Scientist: The starting design is a nanobody directed at small ribosomal subunit protein uS19 from Leptospira biflexa serovar Patoc.

The target sequence is: MARSLKKGPFIDDHLMKKITKLNSEGKKTPFKSWSRRSTIYPDMIGHTVMIHNGKAFVPVYVNENMIGHKLGEFAPTRTFKGHGGDKKVAKK

The starting nanobody is: EVQLVESGGGLVQPGGSLRLSCAASGFTFSSYNDSWVRQAPGKGLEWIGEINTGGTTYYNPSLKSLVTISRDNSKNTLYLQMNSLRAEDTATYYCTAWRDMHMGSALVEIYWGQGTTVTVSS

Here is the predicted structure of the unmutated complex.
Amino acid sequence: MARSLKKGPFIDDHLMKKITKLNSEGKKTPFKSWSRRSTIYPDMIGHTVMIHNGKAFVPVYVNENMIGHKLGEFAPTRTFKGHGGDKKVAKK
Amino acid sequence: EVQLVESGGGLVQPGGSLRLSCAASGFTFSSYNDSWVRQAPGKGLEWIGEINTGGTTYYNPSLKSLVTISRDNSKNTLYLQMNSLRAEDTATYYCTAWRDMHMGSALVEIYWGQGTTVTVSS
């Protein structure tokens, strides 16, 4: 029963499994991921994840200041210019 | 034995242009995707863009109008042309080369250069 649901912020299972395996082997081998929506966990510190931004893989080196953010925040897909349906996008 | 060596950094005035070079040795340069990444003082890494093995370029949208990435496989050299430089472009610029560890693998081998420093100041 302990593994049926995660508590806390979202993370893809195969991403966490990859990180856990690399950590158990003492390795920081970079790897590709499409999981832009996964939250950065402390287990990921020191890893490089190549995050797809829709066009290319962006190397994202995880440090402690990134914990709690989503991986996709560090692989930009477009410049924020305040366009869209709402002219007030200053709150982030 | 594997080396990526950036060069061409230095002091440049605002509004100026600069071309950075990244010389590669010790591996088959044409089989790797290449990228530029920069780090301003006190800031995290910022992706500038990539040129893939097929020669297609991709850019950070916030920098697209200011930079051009090119590559000369016969010289094993990656280039970054920067125009209309501003003080905020002051950073250490790194090149990378990466590819899949083997066909179909999610694992990647990546090489990083030591960086070349660009200072934009009057």

How does it sit on the target?

Colleague: All the structures and outcomes here are computed predictions, untested by experiment. Numbering runs sequentially along each chain, with no antibody scheme.

In the binder's CDR3, A106 and V108 form backbone hydrogen bonds with target K32 and P30, respectively. Binder W98, V108 and I110 gather around target M50, D100 makes a salt bridge with target K32, and M101 and L107 rest against target T29. Beyond that loop, Y58 in CDR2 lies on target K55 and A56. In the framework, W47 meets target A56 and V58, W112 meets target P59, and P61 sits along the target loop from T77 to T79.

Scientist: The first round is L to E at position 107, in CDR3. How does it alter the interaction?

Colleague: The predicted interaction is enhanced. The leucine leans on target T29. Glutamate keeps that contact and also lies against K18 on a target helix, forming a salt bridge with it, while binder W47 and N60 pick up target P76. The new charge pairing probably explains the gain, and E107 is carried forward.

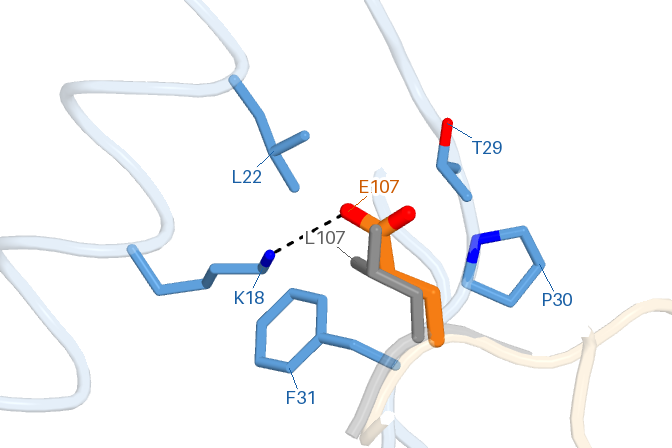
L to E at position 107, with the old side chain in gray, the new one in orange, and target K18, L22, T29, P30 and F31 in blue. The close-ups each come from a single predicted structure, whose polar contacts are dashed; only those that persist from model to model count as bonds in the text.

Scientist: Is D to E at position 100, also in CDR3, neutral as far as binding goes?

Colleague: Yes, it is predicted to be about neutral. Both acids form the salt bridge with target K32, and the longer glutamate also rests against that lysine. The framework gains contacts with target F80, H83 and D86, while binder E107 stops lying against target K18. These changes bring no net benefit, so D100 stays.

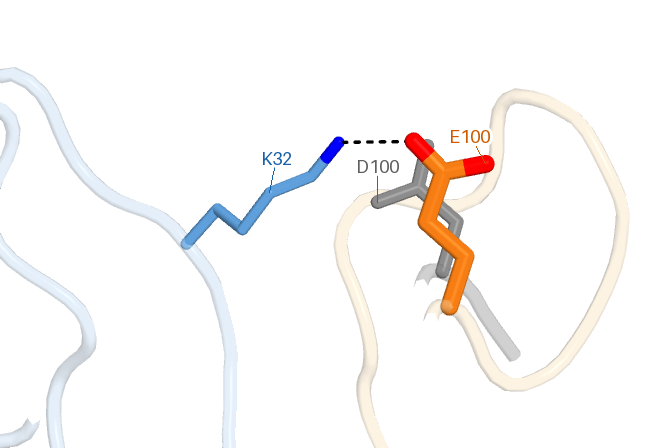
D to E at position 100, shown with target K32.

Scientist: How would you classify the effect of D to P at position 100 on affinity?

Colleague: Probably detrimental, according to the prediction. Proline has no charge and only grazes target K32, so the salt bridge disappears. Binder W47 also loses target P76, though binder K64 gains target T79. Either loss might contribute in this version of the design, which keeps D100.

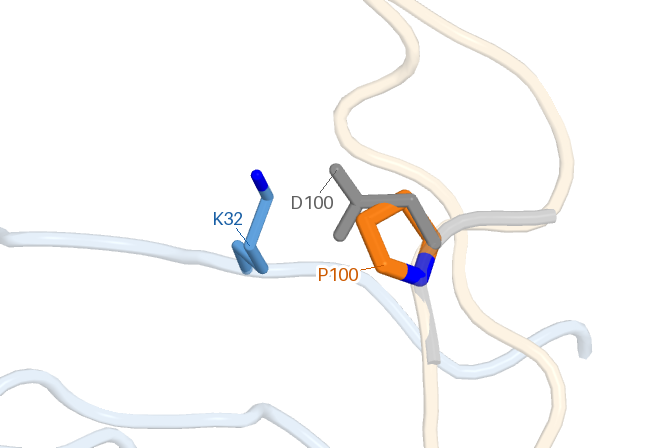
D to P at position 100, shown with target K32.

Scientist: Does A to D at position 106 bring stronger binding than the best design so far?

Colleague: Yes, stronger binding is predicted. This CDR3 alanine offers just its backbone hydrogen bond to target K32. Aspartate preserves the bond and adds a salt bridge to target K18, which already pairs with binder E107. That lysine appears to suit an acidic patch on the binder, and D106 is kept alongside E107.

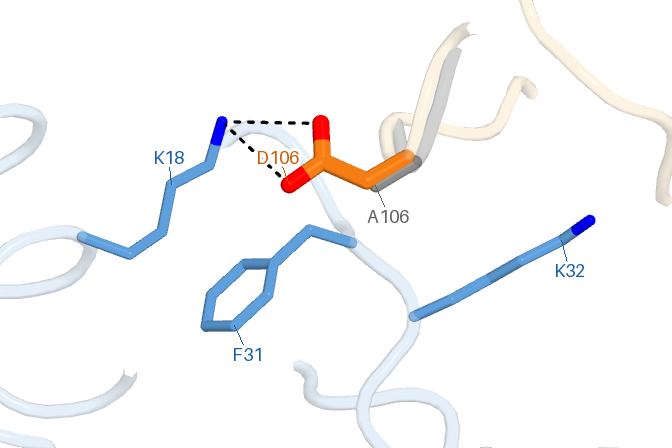
A to D at position 106, shown with target K18, F31 and K32.

Scientist: Does the variant with E to D at position 107 show enhanced affinity?

Colleague: No, its computed affinity is diminished. Aspartate still touches target T29 and pairs with the charge of target K18, but no longer lies against the lysine. The pose shifts, bringing new framework contacts, and binder D106 loses its salt bridge. Glutamate's extra methylene may supply the reach that lets both acids share the lysine, and E107 stays.

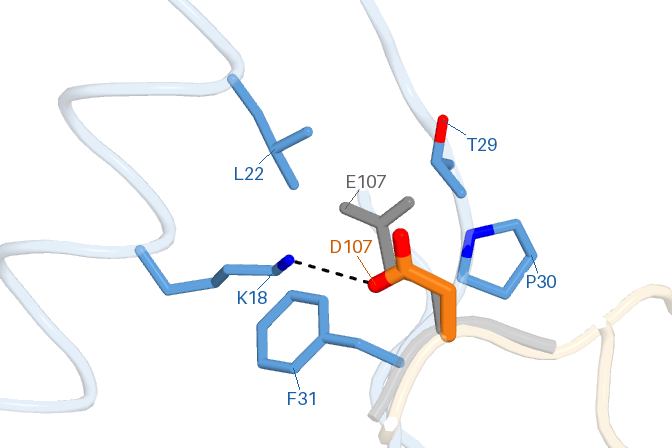
E to D at position 107, shown with target K18, L22, T29, P30 and F31.

Scientist: This round repeats D to P at position 100, now with D106 present. What happens to the interaction?

Colleague: The modelled interaction is essentially unaltered. Proline again gives up the salt bridge and hardly reaches target K32. Perhaps the added hold from binder D106 makes that bridge dispensable, although the earlier penalty is itself uncertain. D100 remains.

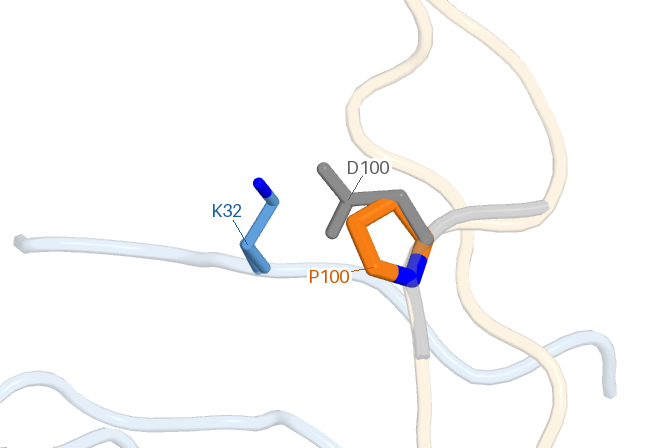
D to P at position 100, drawn beside target K32.

Scientist: Is D to Q at position 100 a neutral mutation?

Colleague: No, it is predicted to be detrimental. Glutamine replaces the salt bridge to target K32 with a hydrogen bond. Binder P61 loses target P76 and T77, while other framework residues gain target V89 and K91. Since proline is tolerated in this same design, lost charge alone cannot account for the result, and the contacts leave the cause unclear. The mutation is dropped.

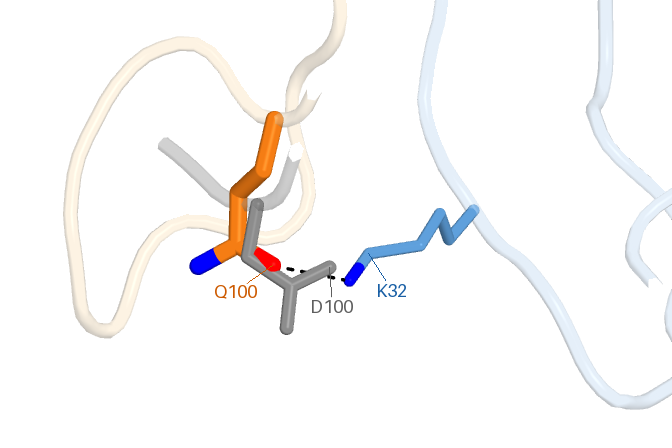
D to Q at position 100, shown with target K32.

Scientist: Is S to D at position 31, in CDR1, enhancing, neutral or detrimental?

Colleague: Neutral, as computed. Neither residue has a lasting contact with the target, so the new charge seems to lack a partner. Some framework contacts change without benefit, and S31 stays.

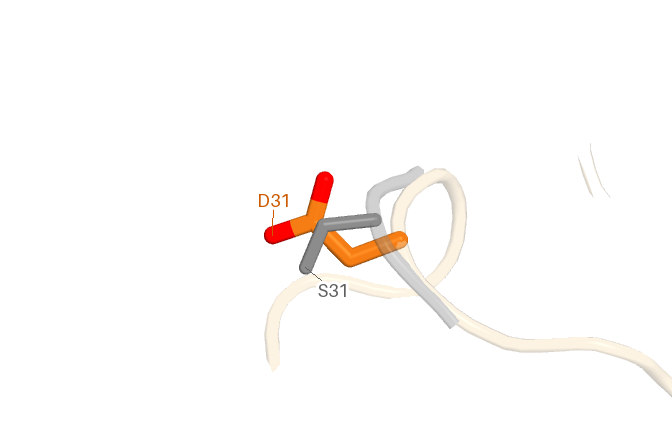
S to D at position 31, with no target residue near enough to draw.

Scientist: Does H to S at position 102 strengthen binding?

Colleague: No, predicted binding roughly matches the best design so far. Although this position is in CDR3, neither side chain engages the target steadily. The framework gains target A90 and binder W112 loses target P59, with little overall effect. H102 is retained.

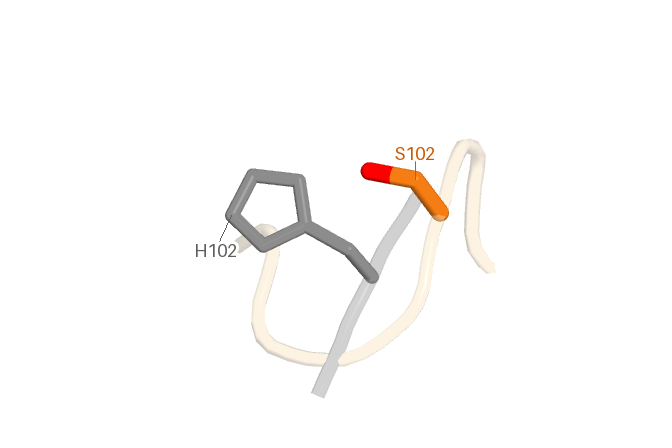
H to S at position 102, with no target residue close enough to show.

Scientist: Does I to L at position 110, in CDR3, enhance affinity over the best design so far?

Colleague: Yes, predicted affinity is slightly enhanced. Isoleucine contacts target P30, M50 and P59. Leucine keeps P30 and exchanges the others for T48 on a target strand. It is similarly hydrophobic but branches farther from the backbone, which may fit this surface a little better. L110 is carried forward.

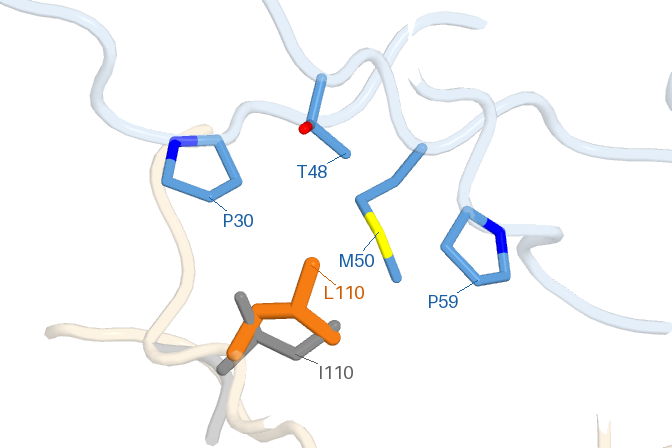
I to L at position 110, shown with target P30, T48, M50 and P59.

Scientist: How does V to Y at position 108 change the interaction?

Colleague: The predicted interaction is greatly diminished. This CDR3 valine nestles among target P30, K32 and M50, with a backbone hydrogen bond to P30. With tyrosine the binder cannot be placed reliably, so there are no new contacts to read. The likely problem is a bulky ring crowding a site where the backbones need to lie close together. V108 stays.

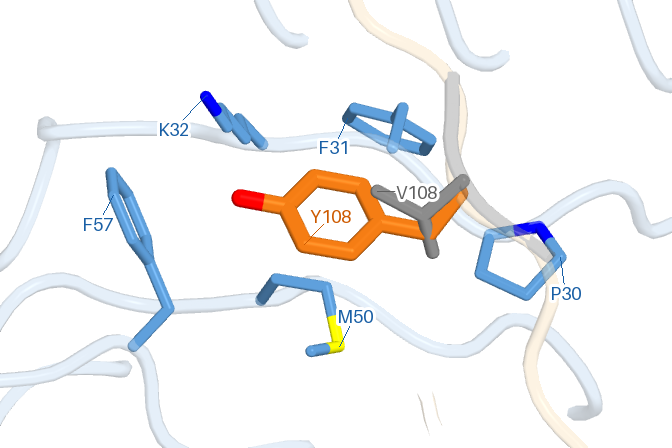
V to Y at position 108, shown with target P30, F31, K32, M50 and F57.

Scientist: Is M to P at position 103 neutral for binding?

Colleague: Yes, it is expected to be neutral. Neither residue keeps in touch with the target, and this part of CDR3 apparently accommodates proline's restricted backbone. Binder W98 gains contact with target K32, to no clear advantage, so M103 remains.

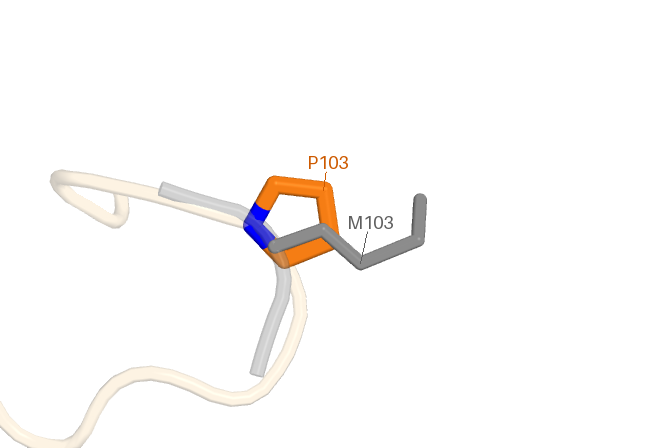
M to P at position 103, with no target residue near enough to draw.

Scientist: How would you class M to I at position 101, in the same loop?

Colleague: Neutral for predicted affinity. In the best design so far, methionine only brushes target T29, and isoleucine does likewise. Elsewhere, binder E46 gains a hydrogen bond to target H83, while binder K64 comes near the like charge of target R78. The design keeps M101.

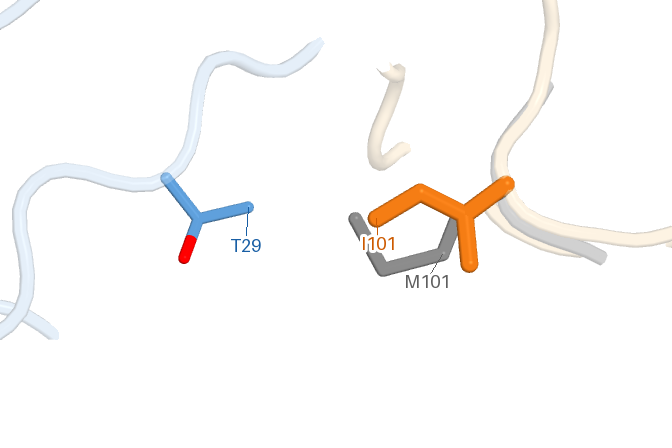
M to I at position 101, shown with target T29.

Scientist: Does R to T at position 99 give stronger binding?

Colleague: No, modelled binding is about the same. Neither residue at this CDR3 position makes a persistent target contact. Binder E50, Y58 and P61 gain target A56, R78 and K81, respectively, without changing the outcome. R99 stays.

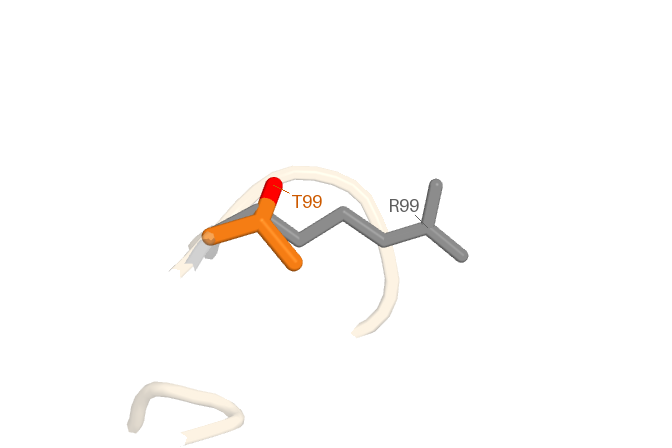
R to T at position 99, with no target residue close enough to show.

Scientist: Which design ranks best overall?

Colleague: The one combining A to D at position 106, L to E at position 107 and I to L at position 110. It is predicted to bind far better than the start, with a confidently modelled interface.

Its sequence is: EVQLVESGGGLVQPGGSLRLSCAASGFTFSSYNDSWVRQAPGKGLEWIGEINTGGTTYYNPSLKSLVTISRDNSKNTLYLQMNSLRAEDTATYYCTAWRDMHMGSDEVELYWGQGTTVTVSS

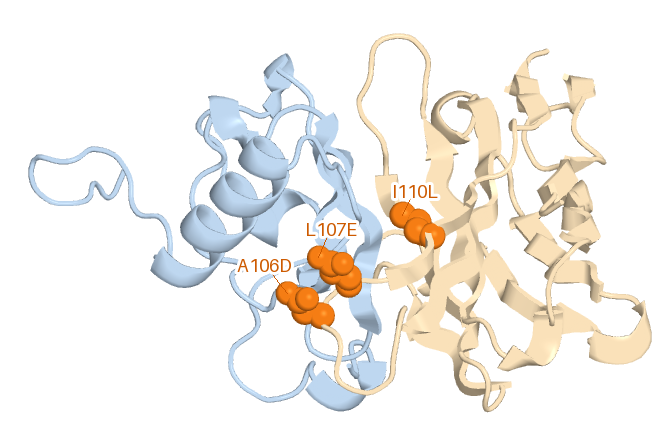
The whole final complex, with the target in pale blue, the binder in pale orange, and the side chains that differ from the start as orange spheres.

Scientist: So what does this target want from a binder?

Colleague: The predictions favor a CDR3 that pairs its backbone with target P30 and K32 and presents acids to target K18, with aspartate at binder position 106 and the longer glutamate at 107. They favor compact valine at 108 and, slightly, leucine over isoleucine at 110. At 100, either acid pairs with target K32, though proline is tolerated once D106 is present.

Around that stretch, binder W98 covers target M50 and F57, Y58 meets target K55 and A56, and framework W47, N60, P61 and W112 spread over target V58, P59, P76 and T77. These binder positions are not varied, so their best side chains remain unknown.

The predictions argue against a bulky aromatic at binder position 108, a shortened acid at 107 and glutamine at 100. They show little to gain from the mutations at 31, 99, 101, 102 and 103, where the binder scarcely meets the target.